# Mutations in a minibinder against an archaeal FMN reductase-like protein

A leucine on one of the target's helices lies at the heart of this site, among other nonpolar side chains and beside a loop whose backbone offers hydrogen bonds. The target is an NADPH-dependent FMN reductase-like domain-containing protein from unclassified Theionarchaea.

Target sequence, possibly a single domain: MKVLGVCGSHRKQENTFKALKEALNASKADTEIVQISDVNIEPCRACYDVCSKEPYTCVINDDMHTIFQKMREADGIILASPLYSPVLVPSRLAVFMERLSCVYFFESMRQGTPSPLSGTPCGLIAVSGGSEPIHLLKLLANFVLMLHLDVVTMKHYPYFGVWVQSPVEKDEEGMKRAHELGSLLVHKVYQRL

Starting 63-residue minibinder: GFYIHMLKRFIRMMKNYQKDYGDDEDSPLSFLLDVDDDDDVDLDEFSDDELSLAIEAFEDFQQ

Co-folded model of the target and the binder:
Amino acid sequence: MKVLGVCGSHRKQENTFKALKEALNASKADTEIVQISDVNIEPCRACYDVCSKEPYTCVINDDMHTIFQKMREADGIILASPLYSPVLVPSRLAVFMERLSCVYFFESMRQGTPSPLSGTPCGLIAVSGGSEPIHLLKLLANFVLMLHLDVVTMKHYPYFGVWVQSPVEKDEEGMKRAHELGSLLVHKVYQRL
Amino acid sequence: GFYIHMLKRFIRMMKNYQKDYGDDEDSPLSFLLDVDDDDDVDLDEFSDDELSLAIEAFEDFQQ
Repeated sequence: MKVLGVCGSHRKQENTFKALKEALNASKADTEIVQISDVNIEPCRACYDVCSKEPYTCVINDDMHTIFQKMREADGIILASPLYSPVLVPSRLAVFMERLSCVYFFESMRQGTPSPLSGTPCGLIAVSGGSEPIHLLKLLANFVLMLHLDVVTMKHYPYFGVWVQSPVEKDEEGMKRAHELGSLLVHKVYQRL
Repeated sequence: GFYIHMLKRFIRMMKNYQKDYGDDEDSPLSFLLDVDDDDDVDLDEFSDDELSLAIEAFEDFQQ
């Protein structure tokens, strides 16, 4: 079983990474982390007439190809992002999200062919210091749903993800929920098998 | 279109939530428990009132 973590923070091995690592450790799976600030990916060029001709492919030849392959091979995905006010989503994570246009563009327009990502369970983690990150979580959940991933839901608010308050070492309840998310992710993966 | 696609994806998520955690028969979306476990949500299975409740929840989720 392989679980892919995507860390959207511009900072390495800080709060978002730590919350992500907590969830990944709880999965007890074979794990890998993509740190978005470490990859070389160009912004989307909005060339949708090109994307519509070659599904699930982008003409820009950079690290995005490798990342997409890792997402396709993963049995579960956990996406973690800090809240970067006032824009919400970190710019490098936004580039990653834009570059997946070829997946959801074809899924939304060309019904009847399964997406390479369809049905893969995806957990969501948002990290913030003071402000509640509900709008960030909604944005991430909509993105994940657009890709045909299955959002791992939890019983209590915010339901479709976990909020951990920074510094994450002092948020015992948030880190406990991140741990629970990793366990739930594995359970969802086994239900598909 | 795109709106209908996202609505169906949202309904699938809410159905999975109700299946896992639905312990209240008075939940506004409890009717989702009666929907088939197919990967493709069929909006024709809903009454007008049920569809209105699902759309209201979806539009709140979009805010």

All structures, and every gain, loss or lack of change described here, are computed estimates rather than measurements.

That leucine, target Leu145, initially contacts Met6, Arg9 and Met13 of binder helix 1 and Phe61 of helix 3. Throughout, residues numbered up to 63 are the binder's and those above 100 are the target's. Each variant is built on and compared with the reference, the best design so far.

## Isoleucine in place of Phe10, arginine of Met13, tryptophan of Tyr17, isoleucine of Tyr21

Predicted affinity decreases sharply, and the variant has no reliable pose. In the reference, Met13 lies against Leu145, Val151 and Thr153, while both tyrosines hydrogen-bond to the target loop's backbone. Placing a charge on that largely nonpolar patch and removing both hydroxyls could each be costly.

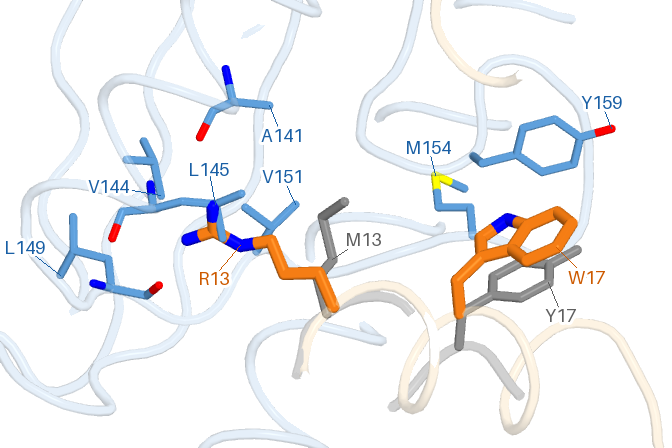
Arginine in place of Met13 and tryptophan of Tyr17, overlaid on the reference pose near Leu145, Val151 and Tyr159, with old side chains gray, new ones orange and target residues blue. Here and below, any dashes link polar atoms that lie close in one sampled model; some don't hold up in repeat predictions, and the text doesn't count them.

## Tyrosine in place of His5, asparagine of Arg12

This helix 1 pair is predicted to strengthen binding and becomes the reference. Tyr5 keeps the histidine's packing against Glu107, Ser108 and His148, adds Met146, and trades a hydrogen bond to His148 for one to the Met146 backbone. Asn12 gives up a salt bridge with Asp150. Tyrosine's longer reach may outweigh that loss, although neither mutation is tested alone.

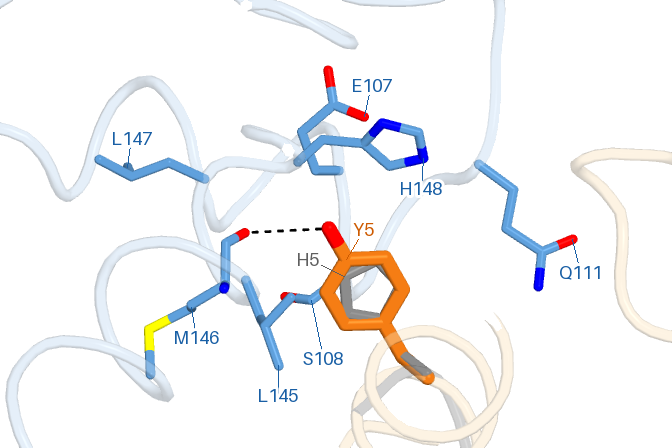
Tyrosine in place of His5, beside target Glu107, Ser108, Met146 and His148.

## Phenylalanine in place of Met6, leucine of Met13, tyrosine of Asp60, glutamate of Phe61

By the model, this variant is far less likely to bind, and its placement is uncertain. Phe61 normally covers Ala141, Asn142, Leu145 and Phe160, a mostly nonpolar surface that probably suits a carboxylate poorly. Losing two flexible methionines and the Asp60 salt bridge to Lys138 may also contribute.

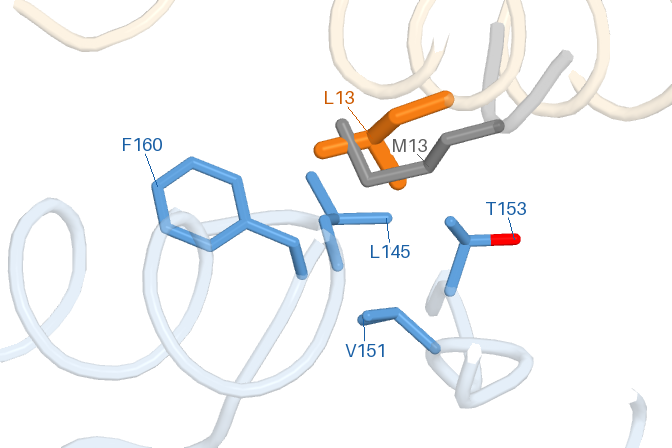
Leucine in place of Met13, with target Leu145, Val151, Thr153 and Phe160.

## Leucine in place of Tyr5 and Tyr17, asparagine of Arg9, isoleucine of Phe61

These mutations are predicted to weaken binding greatly, leaving no dependable pose. In the reference, Arg9 hydrogen-bonds to the backbone of Leu145 and Leu149, Tyr5 to that of Met146, and Tyr17 to that of Lys155. Leucine side chains cannot form such bonds, asparagine is probably too short, and isoleucine lacks Phe61's broad ring.

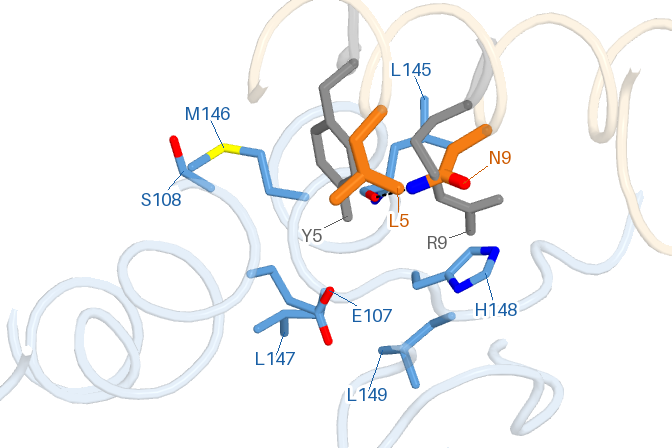
Leucine in place of Tyr5 and asparagine of Arg9, near target Leu145, Met146, His148 and Leu149.

## Leucine in place of Asp23, histidine of Phe61

A large decrease in predicted affinity follows. His61 hydrogen-bonds to Asn142 and rests against Lys138 and Phe160, but no longer covers Ala141 or Leu145. Loop position 23 has no stable target contact in either design, so the smaller, more polar ring is the likelier cause.

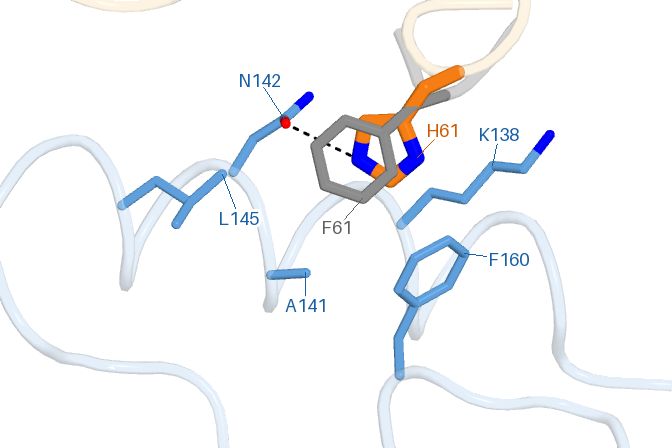
Histidine in place of Phe61, among target Lys138, Ala141, Asn142, Leu145 and Phe160.

## Tyrosine in place of Phe61, asparagine of Gln63

The variant is less likely to bind, by the model. Tyr61 retains Asn142 and Phe160 but leaves Ala141 and Leu145, perhaps shifting to accommodate its hydroxyl. Backbone hydrogen bonds from position 63 to His135 and from Asp60 to Lys138 also disappear.

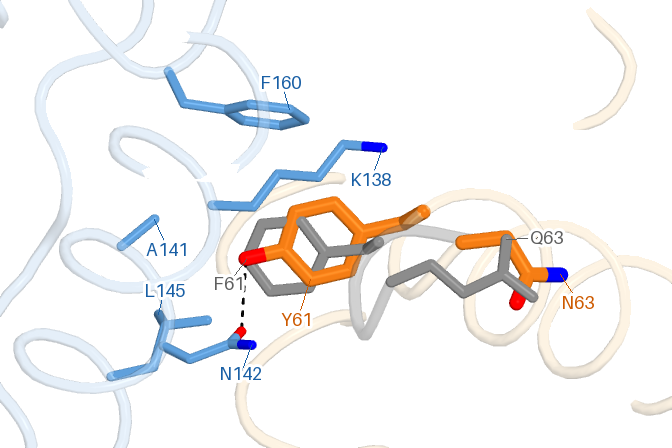
Tyrosine in place of Phe61 and asparagine of Gln63, with target Lys138, Asn142, Leu145 and Phe160.

## Serine in place of Gly1, proline of Glu25, aspartate of Ser27, alanine of Ser52

Predicted affinity increases, and all four mutations join Tyr5 and Asn12 in the reference. None of the four residues touches the target steadily, though Met6 regains a contact with Leu145 that the previous reference had lost. Proline may stiffen its loop and alanine may stabilize helix 3, but the contacts explain little.

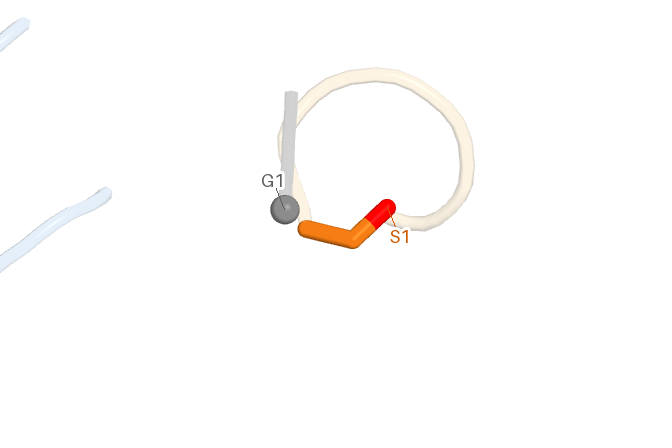
Serine in place of Gly1, with no target residue near enough to draw.

## Phenylalanine in place of Tyr5, leucine of Arg9, asparagine of Tyr17, serine of Gln62

Binding is predicted to weaken severely, and no trustworthy pose emerges. The mutations replace three helix 1 side chains that bond to target backbone, remove the charge paired with Asp150, and shorten a hydrogen-bond partner of Asn142. The combined loss of polar anchors is a plausible cause.

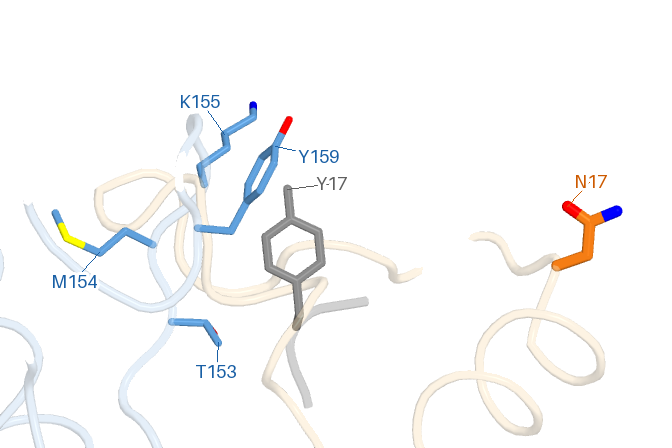
Asparagine in place of Tyr17, overlaid on the reference pose by target Thr153, Lys155 and Tyr159.

## Proline in place of Phe31, glutamate of Asp49

Here predicted affinity decreases. Neither position has a lasting target contact before or after. Elsewhere, Phe2 gains packing against Tyr104, while Asp23 loses the salt bridge it makes with Lys155 in the current reference. Proline, lacking a backbone amide hydrogen, may distort helix 2 and the preceding loop.

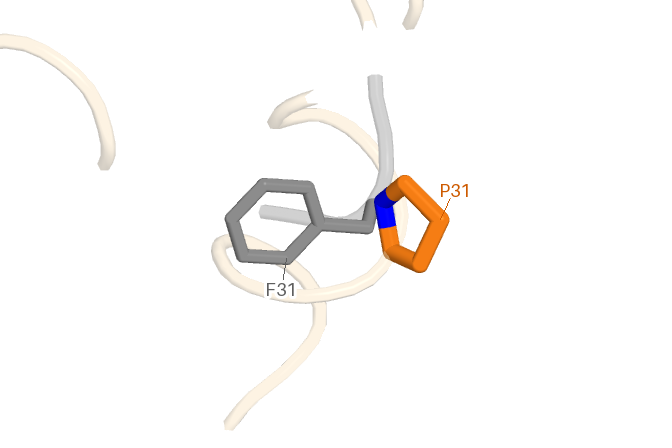
Proline in place of Phe31, too far from the target for any of its residues to appear.

## Tyrosine in place of Phe10, glutamate of Asp20, alanine of Leu33, serine of Asp44

Predicted affinity is essentially unchanged, so the reference stays. Either ring at position 10 only grazes Leu145, and positions 33 and 44 make no persistent target contact. The salt bridges from Asp20 to Lys188 and Arg9 to Asp150 vanish, as does some packing against Thr153, while Phe61 gains Lys138. The lost contacts may be minor or compensated.

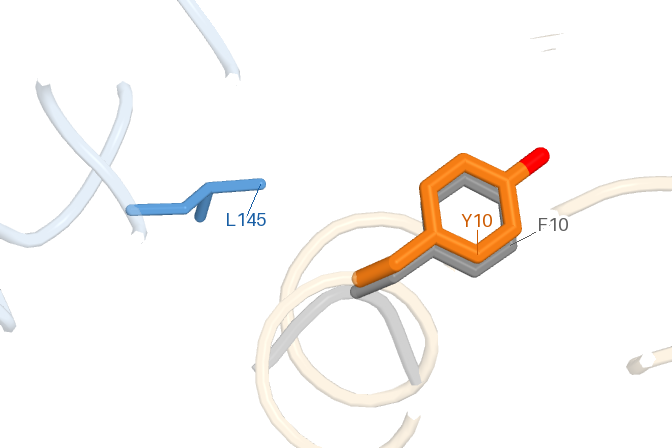
Tyrosine in place of Phe10, next to target Leu145.

## Tyrosine in place of Met13, asparagine of Tyr17

The model rates this variant much less likely to bind and cannot place it reliably. A rigid ring may crowd the space that Met13 fills against Leu145 and Val151. Asparagine, one helical turn along, probably cannot match Tyr17's packing across Thr153, Lys155 and Tyr159.

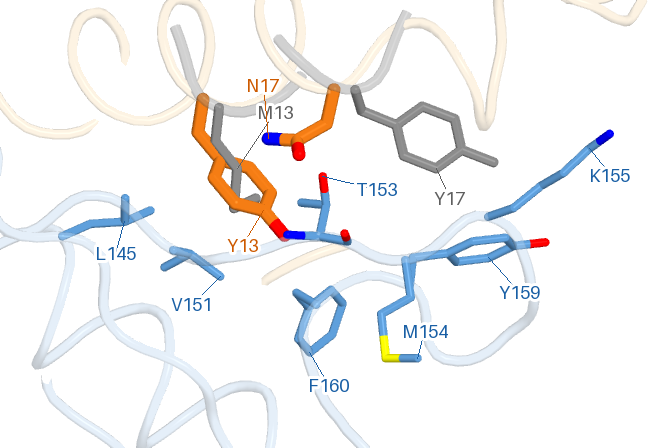
Tyrosine in place of Met13 and asparagine of Tyr17, overlaid on the reference pose near target Leu145, Val151, Lys155 and Tyr159.

## Glutamate in place of Asp20, leucine of Phe46

These mutations are predicted to leave binding about the same and are not kept. Glu20 brushes Gln191 instead of pairing with Lys188, and loop position 46 stays off the interface. Arg9 again loses its salt bridge with Asp150, suggesting that neither charge pair is essential.

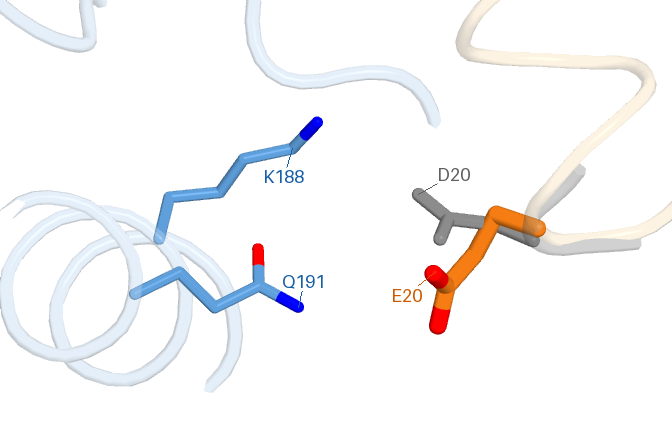
Glutamate in place of Asp20, with target Lys188 and Gln191.

## Valine in place of Arg9, lysine of Asn12, glutamate of Tyr21, methionine of Asp23

Predicted affinity decreases steeply, with no credible pose. Valine cannot reproduce Arg9's hydrogen bonds to target backbone, glutamate lacks the ring that Tyr21 lays along Thr153, Met154 and Lys155, and methionine cannot form a salt bridge with Lys155. Their separate effects are unresolved.

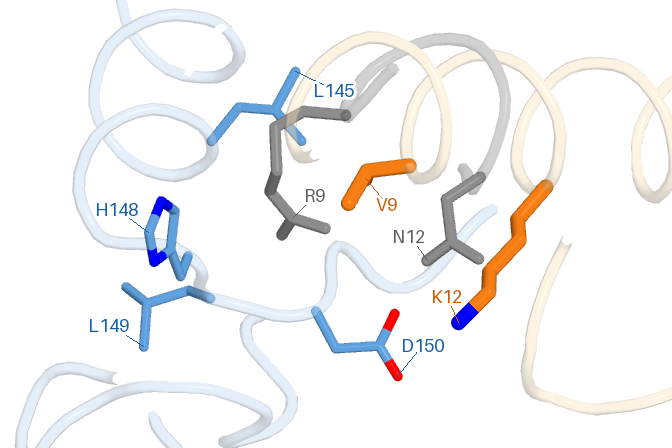
Valine in place of Arg9 and lysine of Asn12, near target Leu145, His148, Leu149 and Asp150.

## Arginine in place of Phe61, leucine of Gln63

This pair is predicted to weaken binding substantially. Arg61 engages only Asn142, abandoning Ala141, Leu145 and Phe160, which is consistent with a charged group avoiding nonpolar surface. Hydrogen bonds from position 63 to His135 and from Gln62 to Asn142 are lost too.

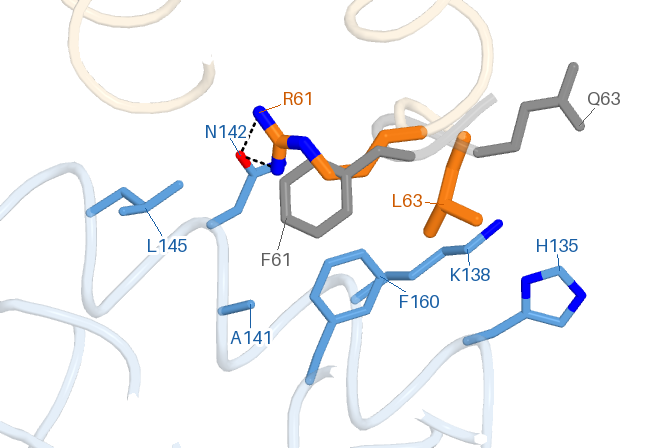
Arginine in place of Phe61 and leucine of Gln63, with target His135, Asn142, Leu145 and Phe160.

## Isoleucine in place of Tyr17, threonine of Asp20, proline of Phe61, arginine of Gln62

Binding becomes far less likely, by the model, and the interface rearranges. Pro61 sits against Ile134 and His135, away from Leu145, while Arg62 loses Asn142 and Thr20 loses Lys188. Ile17 still lies on the target loop but without the Lys155 backbone bond, and Tyr5 lets go of Met146. Nonpolar contact alone appears insufficient to hold the original alignment.

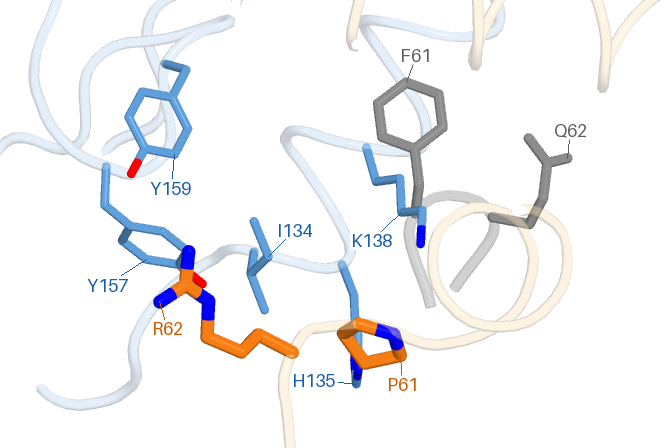
Proline in place of Phe61 and arginine of Gln62, with the reference binder overlaid on the new pose near target Ile134, His135 and Tyr157.

## The final design and what the target favors

The best design carries serine in place of Gly1, tyrosine of His5, asparagine of Arg12, proline of Glu25, aspartate of Ser27 and alanine of Ser52. Its interface is modelled with confidence, and its predicted binding is far stronger than that of the starting design.

Final sequence: SFYIYMLKRFINMMKNYQKDYGDDPDDPLSFLLDVDDDDDVDLDEFSDDELALAIEAFEDFQQ

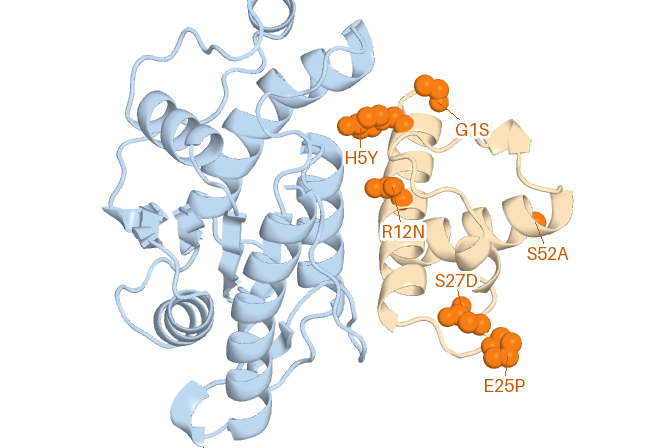
The final complex, with the target pale blue, the binder pale orange and side chains that differ from the start as orange spheres.

The predictions favor nonpolar cover around target Leu145 and Met146, supplied by binder Phe2, Met6, Met13 and Phe61. The case is clearest for phenylalanine at 61, since every variant replacing it fares worse, though each carries other mutations. They also favor long side chains that both pack and hydrogen-bond to target backbone: tyrosine at 5, 17 and 21, and arginine at 9. Salt bridges to Asp150 and Lys188 seem dispensable.

On the evidence of these combined mutations, the predictions argue against charge or added polarity at 61, a charged or bulky residue at 13, proline within helix 2, and shortening the side chains that reach the target's backbone.